# Shaping a nanobody against SdhE

The starting design is a nanobody of 116 residues, set against a largely helical patch of the FAD assembly factor SdhE from Rhodobacterales. All structures and binding effects described here are computed, not measured.

Target sequence: MSEPREIRLKRLRLRAWHRGIKEMDLILGGWADRNLSDATDADLDAFEAVMAEADHDLYQWISGQAEAPSELSAMVDRIGADMRPTLGRGA

Starting binder: EVQLVESGGGLVQAGGSLGLSCSASGLTSSDYAMGWYRQAPGKQREFVARILSGGMTLYADTVKGRFTISRDNAKNTVYLQMNSLKPEDTAVYYCSSGELLPPLYWGQGTLVTVSS

Structure prediction before any mutation:
């Protein structure tokens, strides 16, 4: 019996926002807020796999400084493409 | 207003060392990702180093092991220590700031020339 979807979405959103590094919270939490409610189960699995990686590696992959492992690259690319600068747009 | 002011550029021989500073005003540097980029003549500006708000550091492959980024919160200042310099490190070095990419704020740049 798998976790109910609504519970899974709340858990993933919480994990995404509580990385402990502000930039990673904004990147992963922001993506989760914009995308999780409409995500397929496959997308949720991919996102969860990405969140299992170390923040140093994730930042390098998402920013394009390094190439992500092939099994993660599709989700990493989606997160990078969806990423929006927040600092320069708000007061 | 946000201002980033670089200093420490100059002429140095290959194999030498040079330290750059970036004084920030109008923001608290520890609350933001701070970084260094460089632009050589005729080339695009490229990433050099970044320090995230929590202290995690990142480096371009071409400078790993030679350059070190650090931050002094009391002085609201970010540093780039450059060791084992090579002629290909010659560029104008820019301090940058922002929560995410691309950086929003930029300094005026400081020229580093590495002679052979």
């Amino acid at each position: 019996m798998s976790e109910p979807r609504e519970i899974r979405l709340k858990r993933l959103r919480l994990r995404a926002w509580h990385r402990g590094i502000k930039e990673m919270d904004l990147i992963l939490g922001g993506w989760a807020d914009r995308n999780l409610s409409d995500a397929t189960d496959a997308d949720l699995d991919a996102f969860e796999a990405v969140m299992a990686e170390a923040d140093h590696d994730l930042y390098q992959w998402i920013s394009g400084q390094a190439e992500a492992p092939s099994e993660l690259s599709a989700m990493v690319d989606r997160i990078g493409a969806d990423m929006r600068p927040t600092l320069g747009r708000g007061a | 207003e946000v201002q980033l002011v670089e200093s420490g550029g100059g002429l140095v021989q290959a194999g030498g060392s040079l330290g750059l500073s970036c004084s920030a005003s109008g923001l608290t540097s520890s609350d933001y990702a701070m970084g260094w980029y460089r632009q050589a003549p005729g080339k695009q500006r490229e990433f050099v180093a970044r320090i995230l708000s929590g202290g995690m550091t990142l480096y371009a492959d071409t400078v790993k092991g030679r350059f070190t980024i650090s931050r002094d919160n009391a002085k609201n200042t970010v540093y780039l220590q450059m060791n084992s310099l090579k002629p290909e490190d010659t560029a104008v070095y820019y301090c940058s700031s922002g929560e995410l990419l691309p950086p929003l704020y930029w300094g005026q740049g400081t020229l580093v020339t590495v002679s052979s």

Numbering runs sequentially along each chain, without an antibody scheme.

The binder's CDR1 meets target K22 and E23. Its CDR2 hydrogen-bonds to E23, H56 and Q65 and lies over target Y59 and Q60. In CDR3, E99 forms a salt bridge with target K22, L100 rests on target I27 and M83, and L101 touches target S63. Framework residue F47 leans on target Q65.

Each candidate carries one binder mutation and is compared with the parent sequence, the best design up to that point.

## L100M

Would ordering L100M give us a better binder?

Prediction: No, a far worse one.

The CDR3 leucine sits against target I27 and M83, but with methionine no reliable complex emerges. Both are hydrophobic, so the flexible, unbranched chain may simply fit less well. Leucine stays.

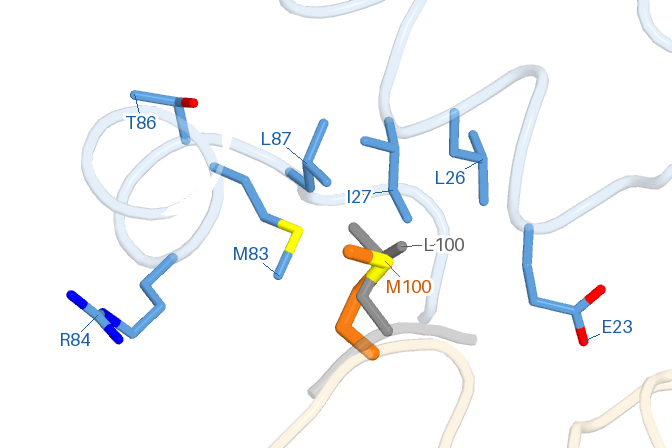
L100M near target I27 and M83, with the old side chain gray, the new one orange and target residues blue. Each close-up shows one of several predicted models, with close polar atoms joined by dashes; a bond that most other predictions lack is treated as absent in the text.

## L58F

How should L58F rank against the parent sequence?

Prediction: Above it.

In CDR2, leucine covers target Y59 and Q60. Phenylalanine keeps both and reaches target H56, while the binder's own Y59 gains a backbone hydrogen bond to target Q65. A broad, flat ring plausibly covers this helix face better. L58F joins the parent sequence.

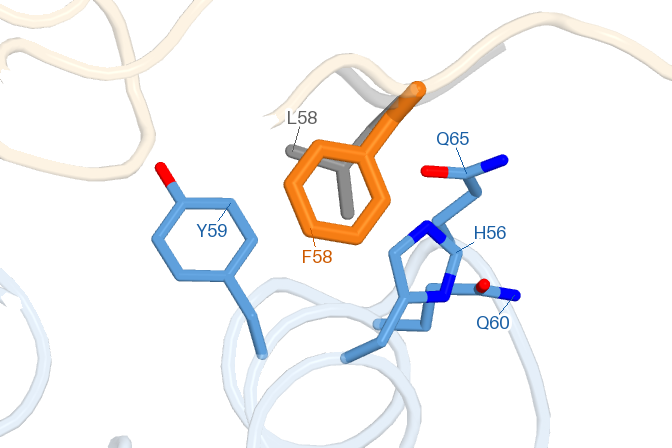
L58F with target H56, Y59, Q60 and Q65.

## L100F

Does L100F reduce affinity for the target?

Prediction: No, affinity seems steady.

Leucine now touches target I27, Y59, M83 and L87. Phenylalanine trades L87 for I62, apparently exchanging one hydrophobic contact for another of similar worth. Leucine is retained.

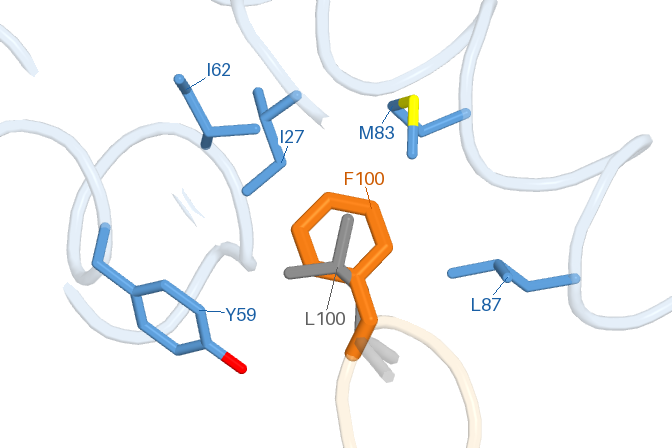
L100F among target I27, Y59, I62, M83 and L87.

## P102L

Is P102L favourable or unfavourable for binding?

Prediction: Neither; it looks neutral.

Neither residue makes lasting contact from this CDR3 position. Elsewhere, binder D31 swaps its backbone hydrogen bond to target K22 for packing and a salt bridge, and binder L100 gains a backbone hydrogen bond to target Y59. These shifts bring no net benefit, and proline stays.

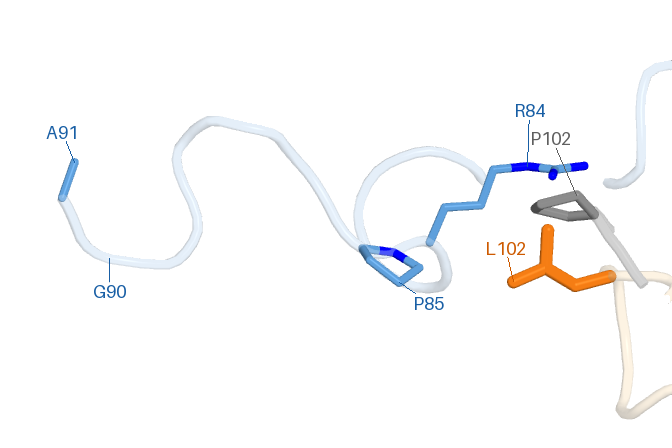
P102L with target R84, P85, G90 and A91.

## A33V

True or false: A33V binds less tightly than the parent sequence.

Prediction: False; it binds more tightly.

In the parent's model, this CDR1 alanine only grazes target E23 and Y59. Valine rests properly against E23, probably filling a small gap. Binder D31 also gains packing and a salt bridge with target K22, although those appeared with P102L without helping. A33V is carried forward.

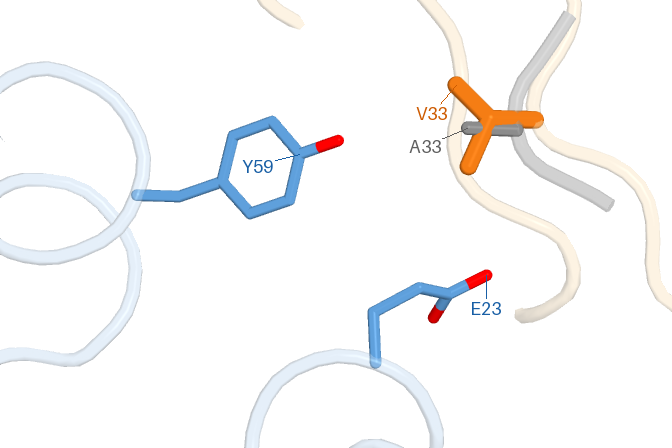
A33V beside target E23 and Y59.

## D31E

Would choosing D31E give us a better binder?

Prediction: No, an equivalent one.

Both acids lie against target K22 and form a salt bridge with it. The flexible lysine can presumably accommodate either length. Aspartate remains.

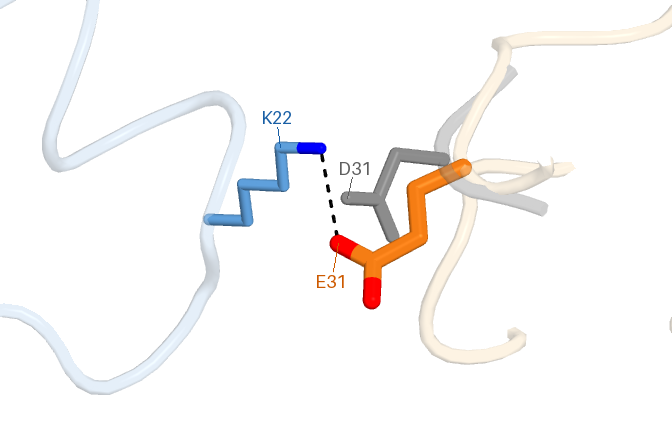
D31E facing target K22.

## M56F

Where should M56F rank relative to the parent sequence?

Prediction: Far below it.

Methionine and phenylalanine both touch target I21 and H56 from CDR2, and binder P102 even gains contact with target P85. The contacts do not explain the drop, though a rigid ring may fit less comfortably than a pliable chain. Methionine is kept.

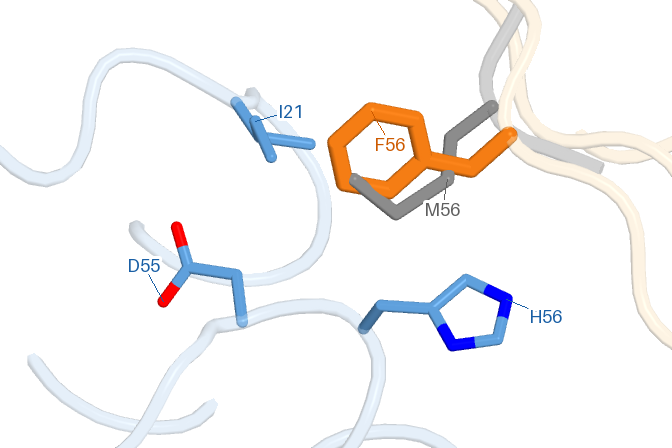
M56F near target I21, D55 and H56.

## F58Y

Does F58Y weaken binding?

Prediction: Yes, affinity seems to fall steeply.

Phenylalanine lies across target H56, Y59 and Q60, whereas tyrosine yields no trustworthy binding arrangement. Its added hydroxyl may lack room or a hydrogen-bond partner. The parent sequence is unchanged.

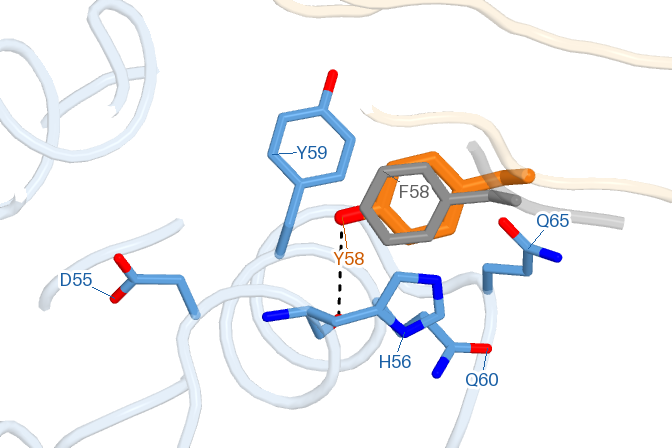
F58Y with target H56, Y59 and Q60.

## L100I

Is L100I favourable or unfavourable?

Prediction: Neither; the effect looks neutral.

In the current parent, leucine touches target E23, L26, I27 and M83, and its backbone hydrogen-bonds to target Y59. Isoleucine preserves everything except the E23 contact, suggesting that either branching pattern suits the patch. Leucine stays.

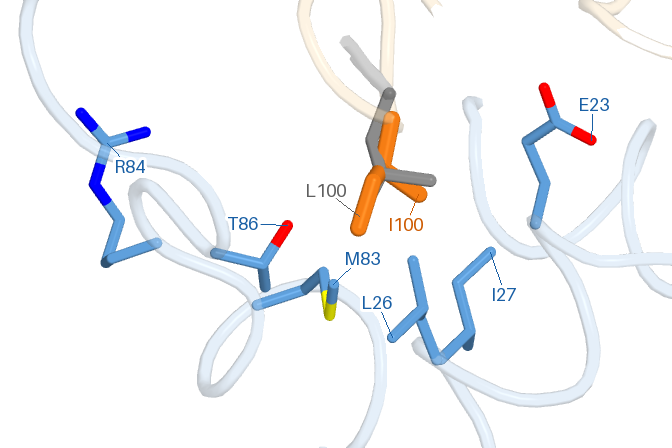
L100I near target E23, L26, I27 and M83.

## L100W

True or false: L100W binds less tightly than the parent sequence.

Prediction: True, and by a wide margin.

Tryptophan keeps target I27 and M83 but leaves E23 and L26 for Y59, S63 and L87. The backbone hydrogen bond to target Y59 disappears. Since phenylalanine was tolerated earlier, the larger double ring probably exceeds the available space. It is not adopted.

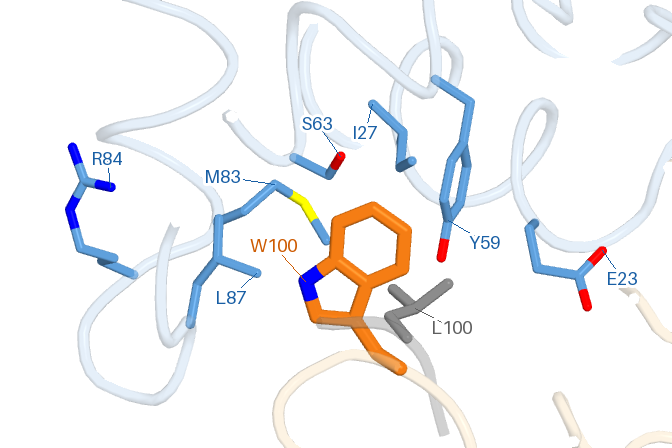
L100W among target I27, Y59, S63, M83 and L87.

## F58L

Would going back with F58L give us a better binder?

Prediction: No, a much worse one.

The ring's contacts with target H56, Y59 and Q60 give way to an uncertain placement of the whole binder. This supports the value of phenylalanine, which stays. Yet the starting design did dock with leucine here, so the severity may depend on V33, adopted since, or reflect variability in the modelling.

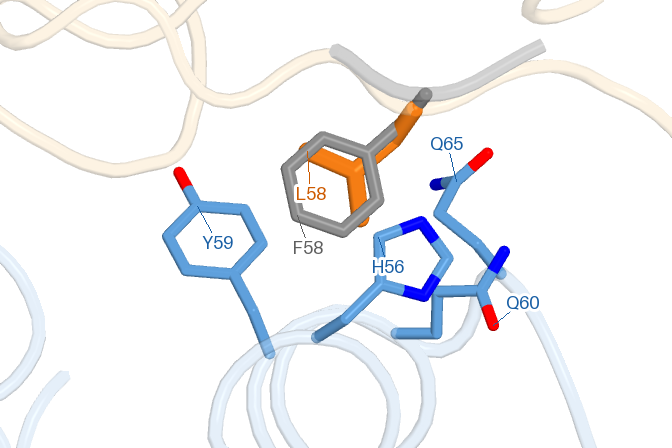
F58L with target H56, Y59, Q60 and Q65.

## M56G

How should M56G rank against the parent sequence?

Prediction: Well below it.

Glycine removes the side chain that meets target I21 and H56, and no convincing complex forms. It may also loosen CDR2. Together with M56F, this suggests that the position needs some bulk, of a particular shape. Methionine remains.

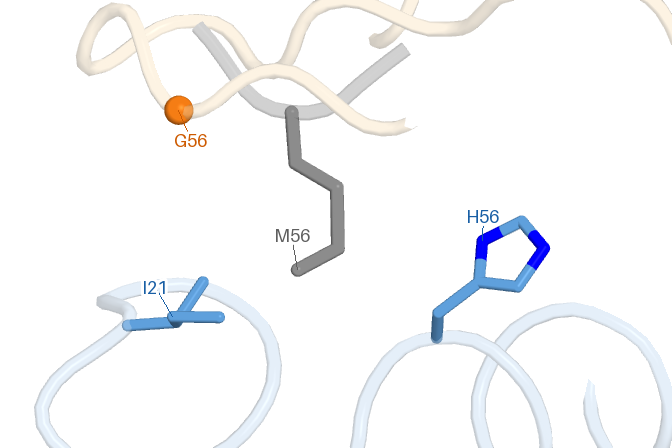
M56G beside target I21 and H56.

## L52N

Does L52N reduce affinity?

Prediction: Yes, it seems to drop sharply.

This CDR2 leucine nestles against target E23 and Y59. Asparagine is similar in size but polar, and leaves the binder without a dependable placement. An amide is probably a poor substitute for hydrocarbon against the tyrosine ring. Leucine is kept.

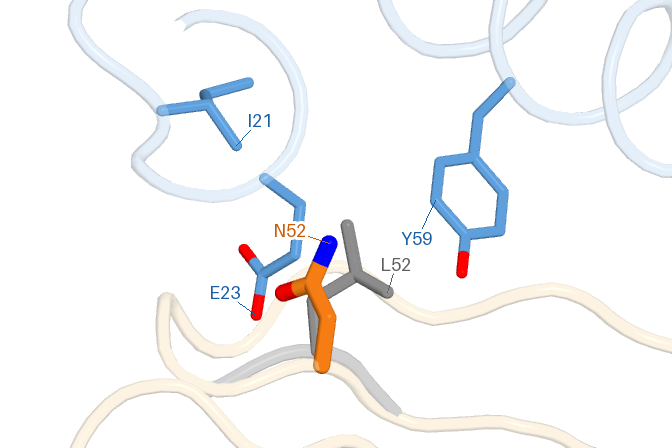
L52N laid onto the earlier design's pose, with target I21, E23 and Y59.

## S53R

Is S53R favourable or unfavourable for binding?

Prediction: Unfavourable.

This CDR2 serine hydrogen-bonds to target E23 through both backbone and side chain. Arginine keeps only the backbone bond, and binder D31 loses its packing against target K22. Opposite charges might seem attractive, but no salt bridge to E23 appears; the short hydroxyl is probably better placed. Serine stays.

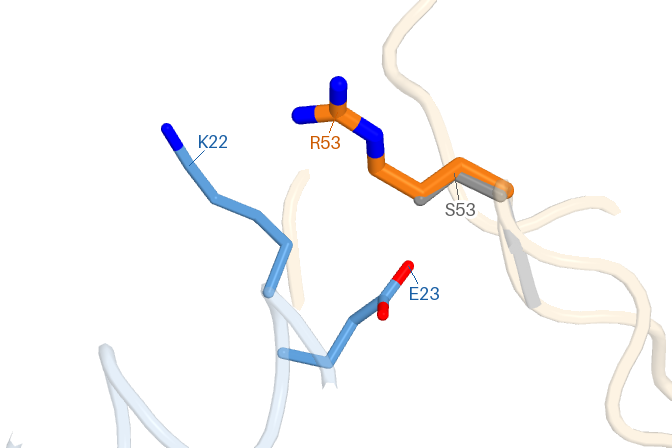
S53R next to target K22 and E23.

## L52R

True or false: L52R binds less tightly than the parent sequence.

Prediction: True, far less tightly.

Arginine replaces the leucine against target E23 and Y59, and the model finds no credible binding mode. As with asparagine, the likely problem is a polar group at a spot suited to nonpolar packing, despite the nearby acid. The mutation is dropped.

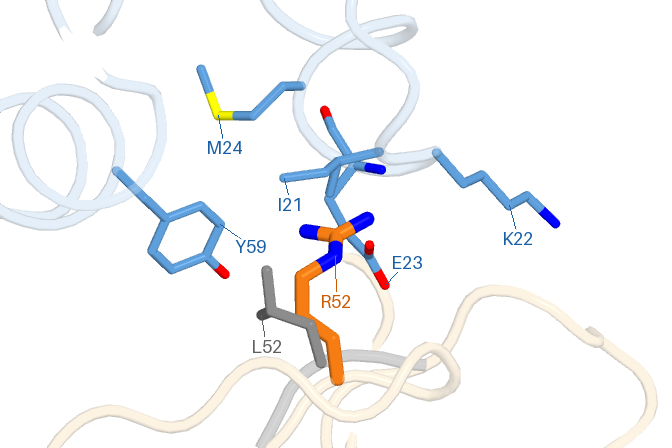
L52R laid onto the earlier design's pose, with target K22, E23 and Y59.

## L101I

Would ordering L101I give us a better binder?

Prediction: Yes, a better one.

In the parent, this CDR3 leucine touches target Y59, I62 and S63. Isoleucine holds those contacts and adds target M83. Moving the branch nearer the backbone appears to fit the same nonpolar volume more snugly. L101I enters the parent sequence.

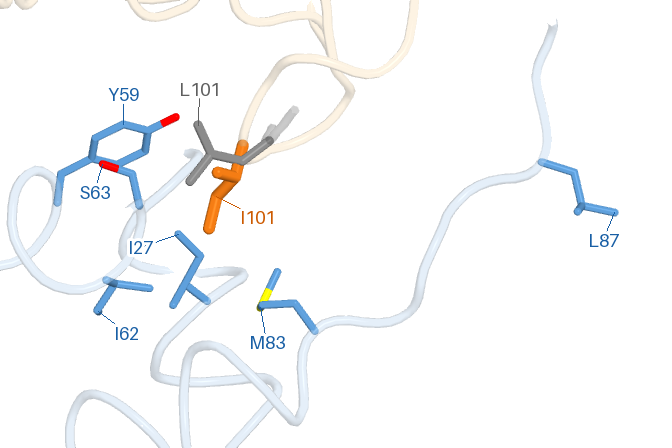
L101I among target Y59, I62, S63 and M83.

## R50K

Where should R50K rank relative to the parent sequence?

Prediction: Below it.

From CDR2, arginine lies against target Y59 and hydrogen-bonds to target Q65. Lysine keeps the packing but bonds to target S63 instead, and the backbone bond between binder Y59 and target Q65 is lost. The charge is unchanged, so arginine's reach and bonding geometry probably matter. It is retained.

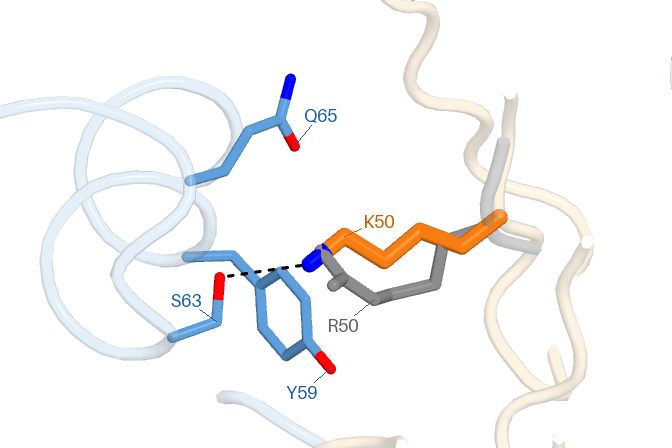
R50K with target Y59, S63 and Q65.

## E99L

Does E99L lower affinity for the target?

Prediction: Yes, affinity seems to decrease.

By now this CDR3 glutamate touches and hydrogen-bonds to target T86, rather than pairing with K22. Leucine instead meets target E23, I27 and L87, and takes over the backbone hydrogen bond to target Y59 from binder L100. This suggests a loop rearrangement whose new hydrophobic contacts do not repay what is lost. Glutamate stays.

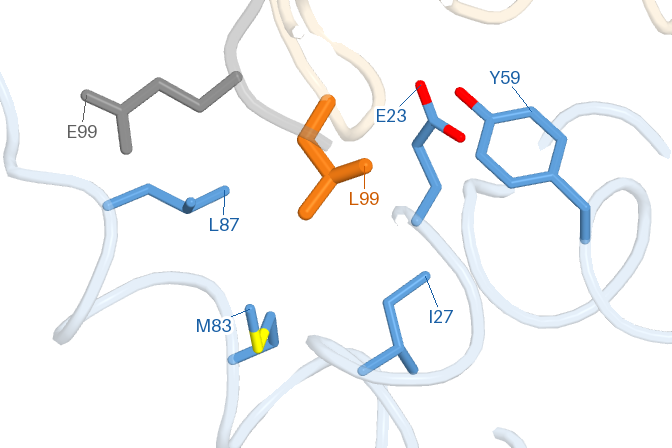
E99L with target E23, I27, Y59, M83 and L87, the old binder laid onto the new pose.

## P102R

Is P102R favourable or unfavourable?

Prediction: Neither; it appears neutral.

Proline merely brushes target Y59, and arginine finds no persistent partner. As with P102L, the side chain seems to contribute little to the interface. Proline remains.

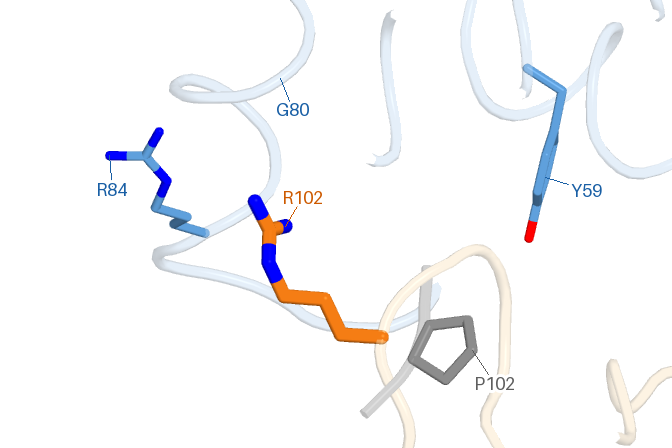
P102R with target Y59, G80 and R84.

## The resulting design

The best design combines A33V, L58F and L101I. It is predicted to bind far better than the starting nanobody, with a confidently modelled interface.

Final binder: EVQLVESGGGLVQAGGSLGLSCSASGLTSSDYVMGWYRQAPGKQREFVARILSGGMTFYADTVKGRFTISRDNAKNTVYLQMNSLKPEDTAVYYCSSGELIPPLYWGQGTLVTVSS

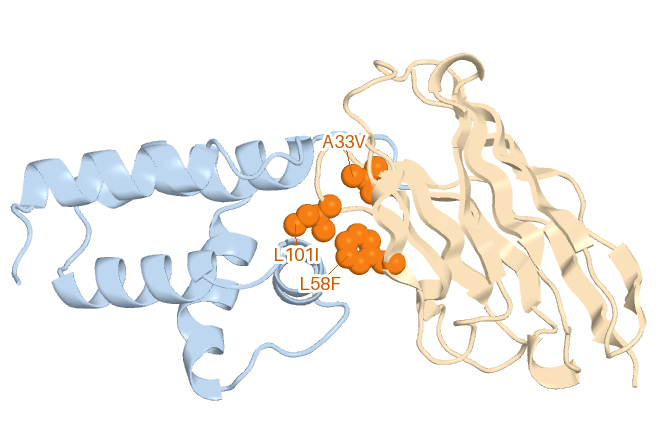
The whole final complex, with the target pale blue, the binder pale orange and side chains that differ from the start as orange spheres.

## What this target wants from a binder

The predictions favour close nonpolar packing around target Y59. On the binder, that means leucine at 52, phenylalanine at 58 across target H56, Y59 and Q60, and isoleucine at 101 reaching target I62 and M83. Methionine at 56 suits target I21 and H56, and valine at 33 suits target E23. Position 100, beside target M83, accepts leucine, isoleucine or phenylalanine.

They also favour well-placed polar partners: serine at 53 for target E23, arginine at 50 for target Q65, and glutamate at 99 for target T86. Either acid at 31 pairs with target K22, while position 102 tolerates both leucine and arginine.

The models argue against polar residues at 52, glycine or phenylalanine at 56, tyrosine or leucine at 58, and methionine or tryptophan at 100. They likewise disfavour lysine at 50, arginine at 53 and leucine at 99. The predicted gains come from modest changes of shape at existing nonpolar contacts, with the surrounding hydrogen bonds preserved.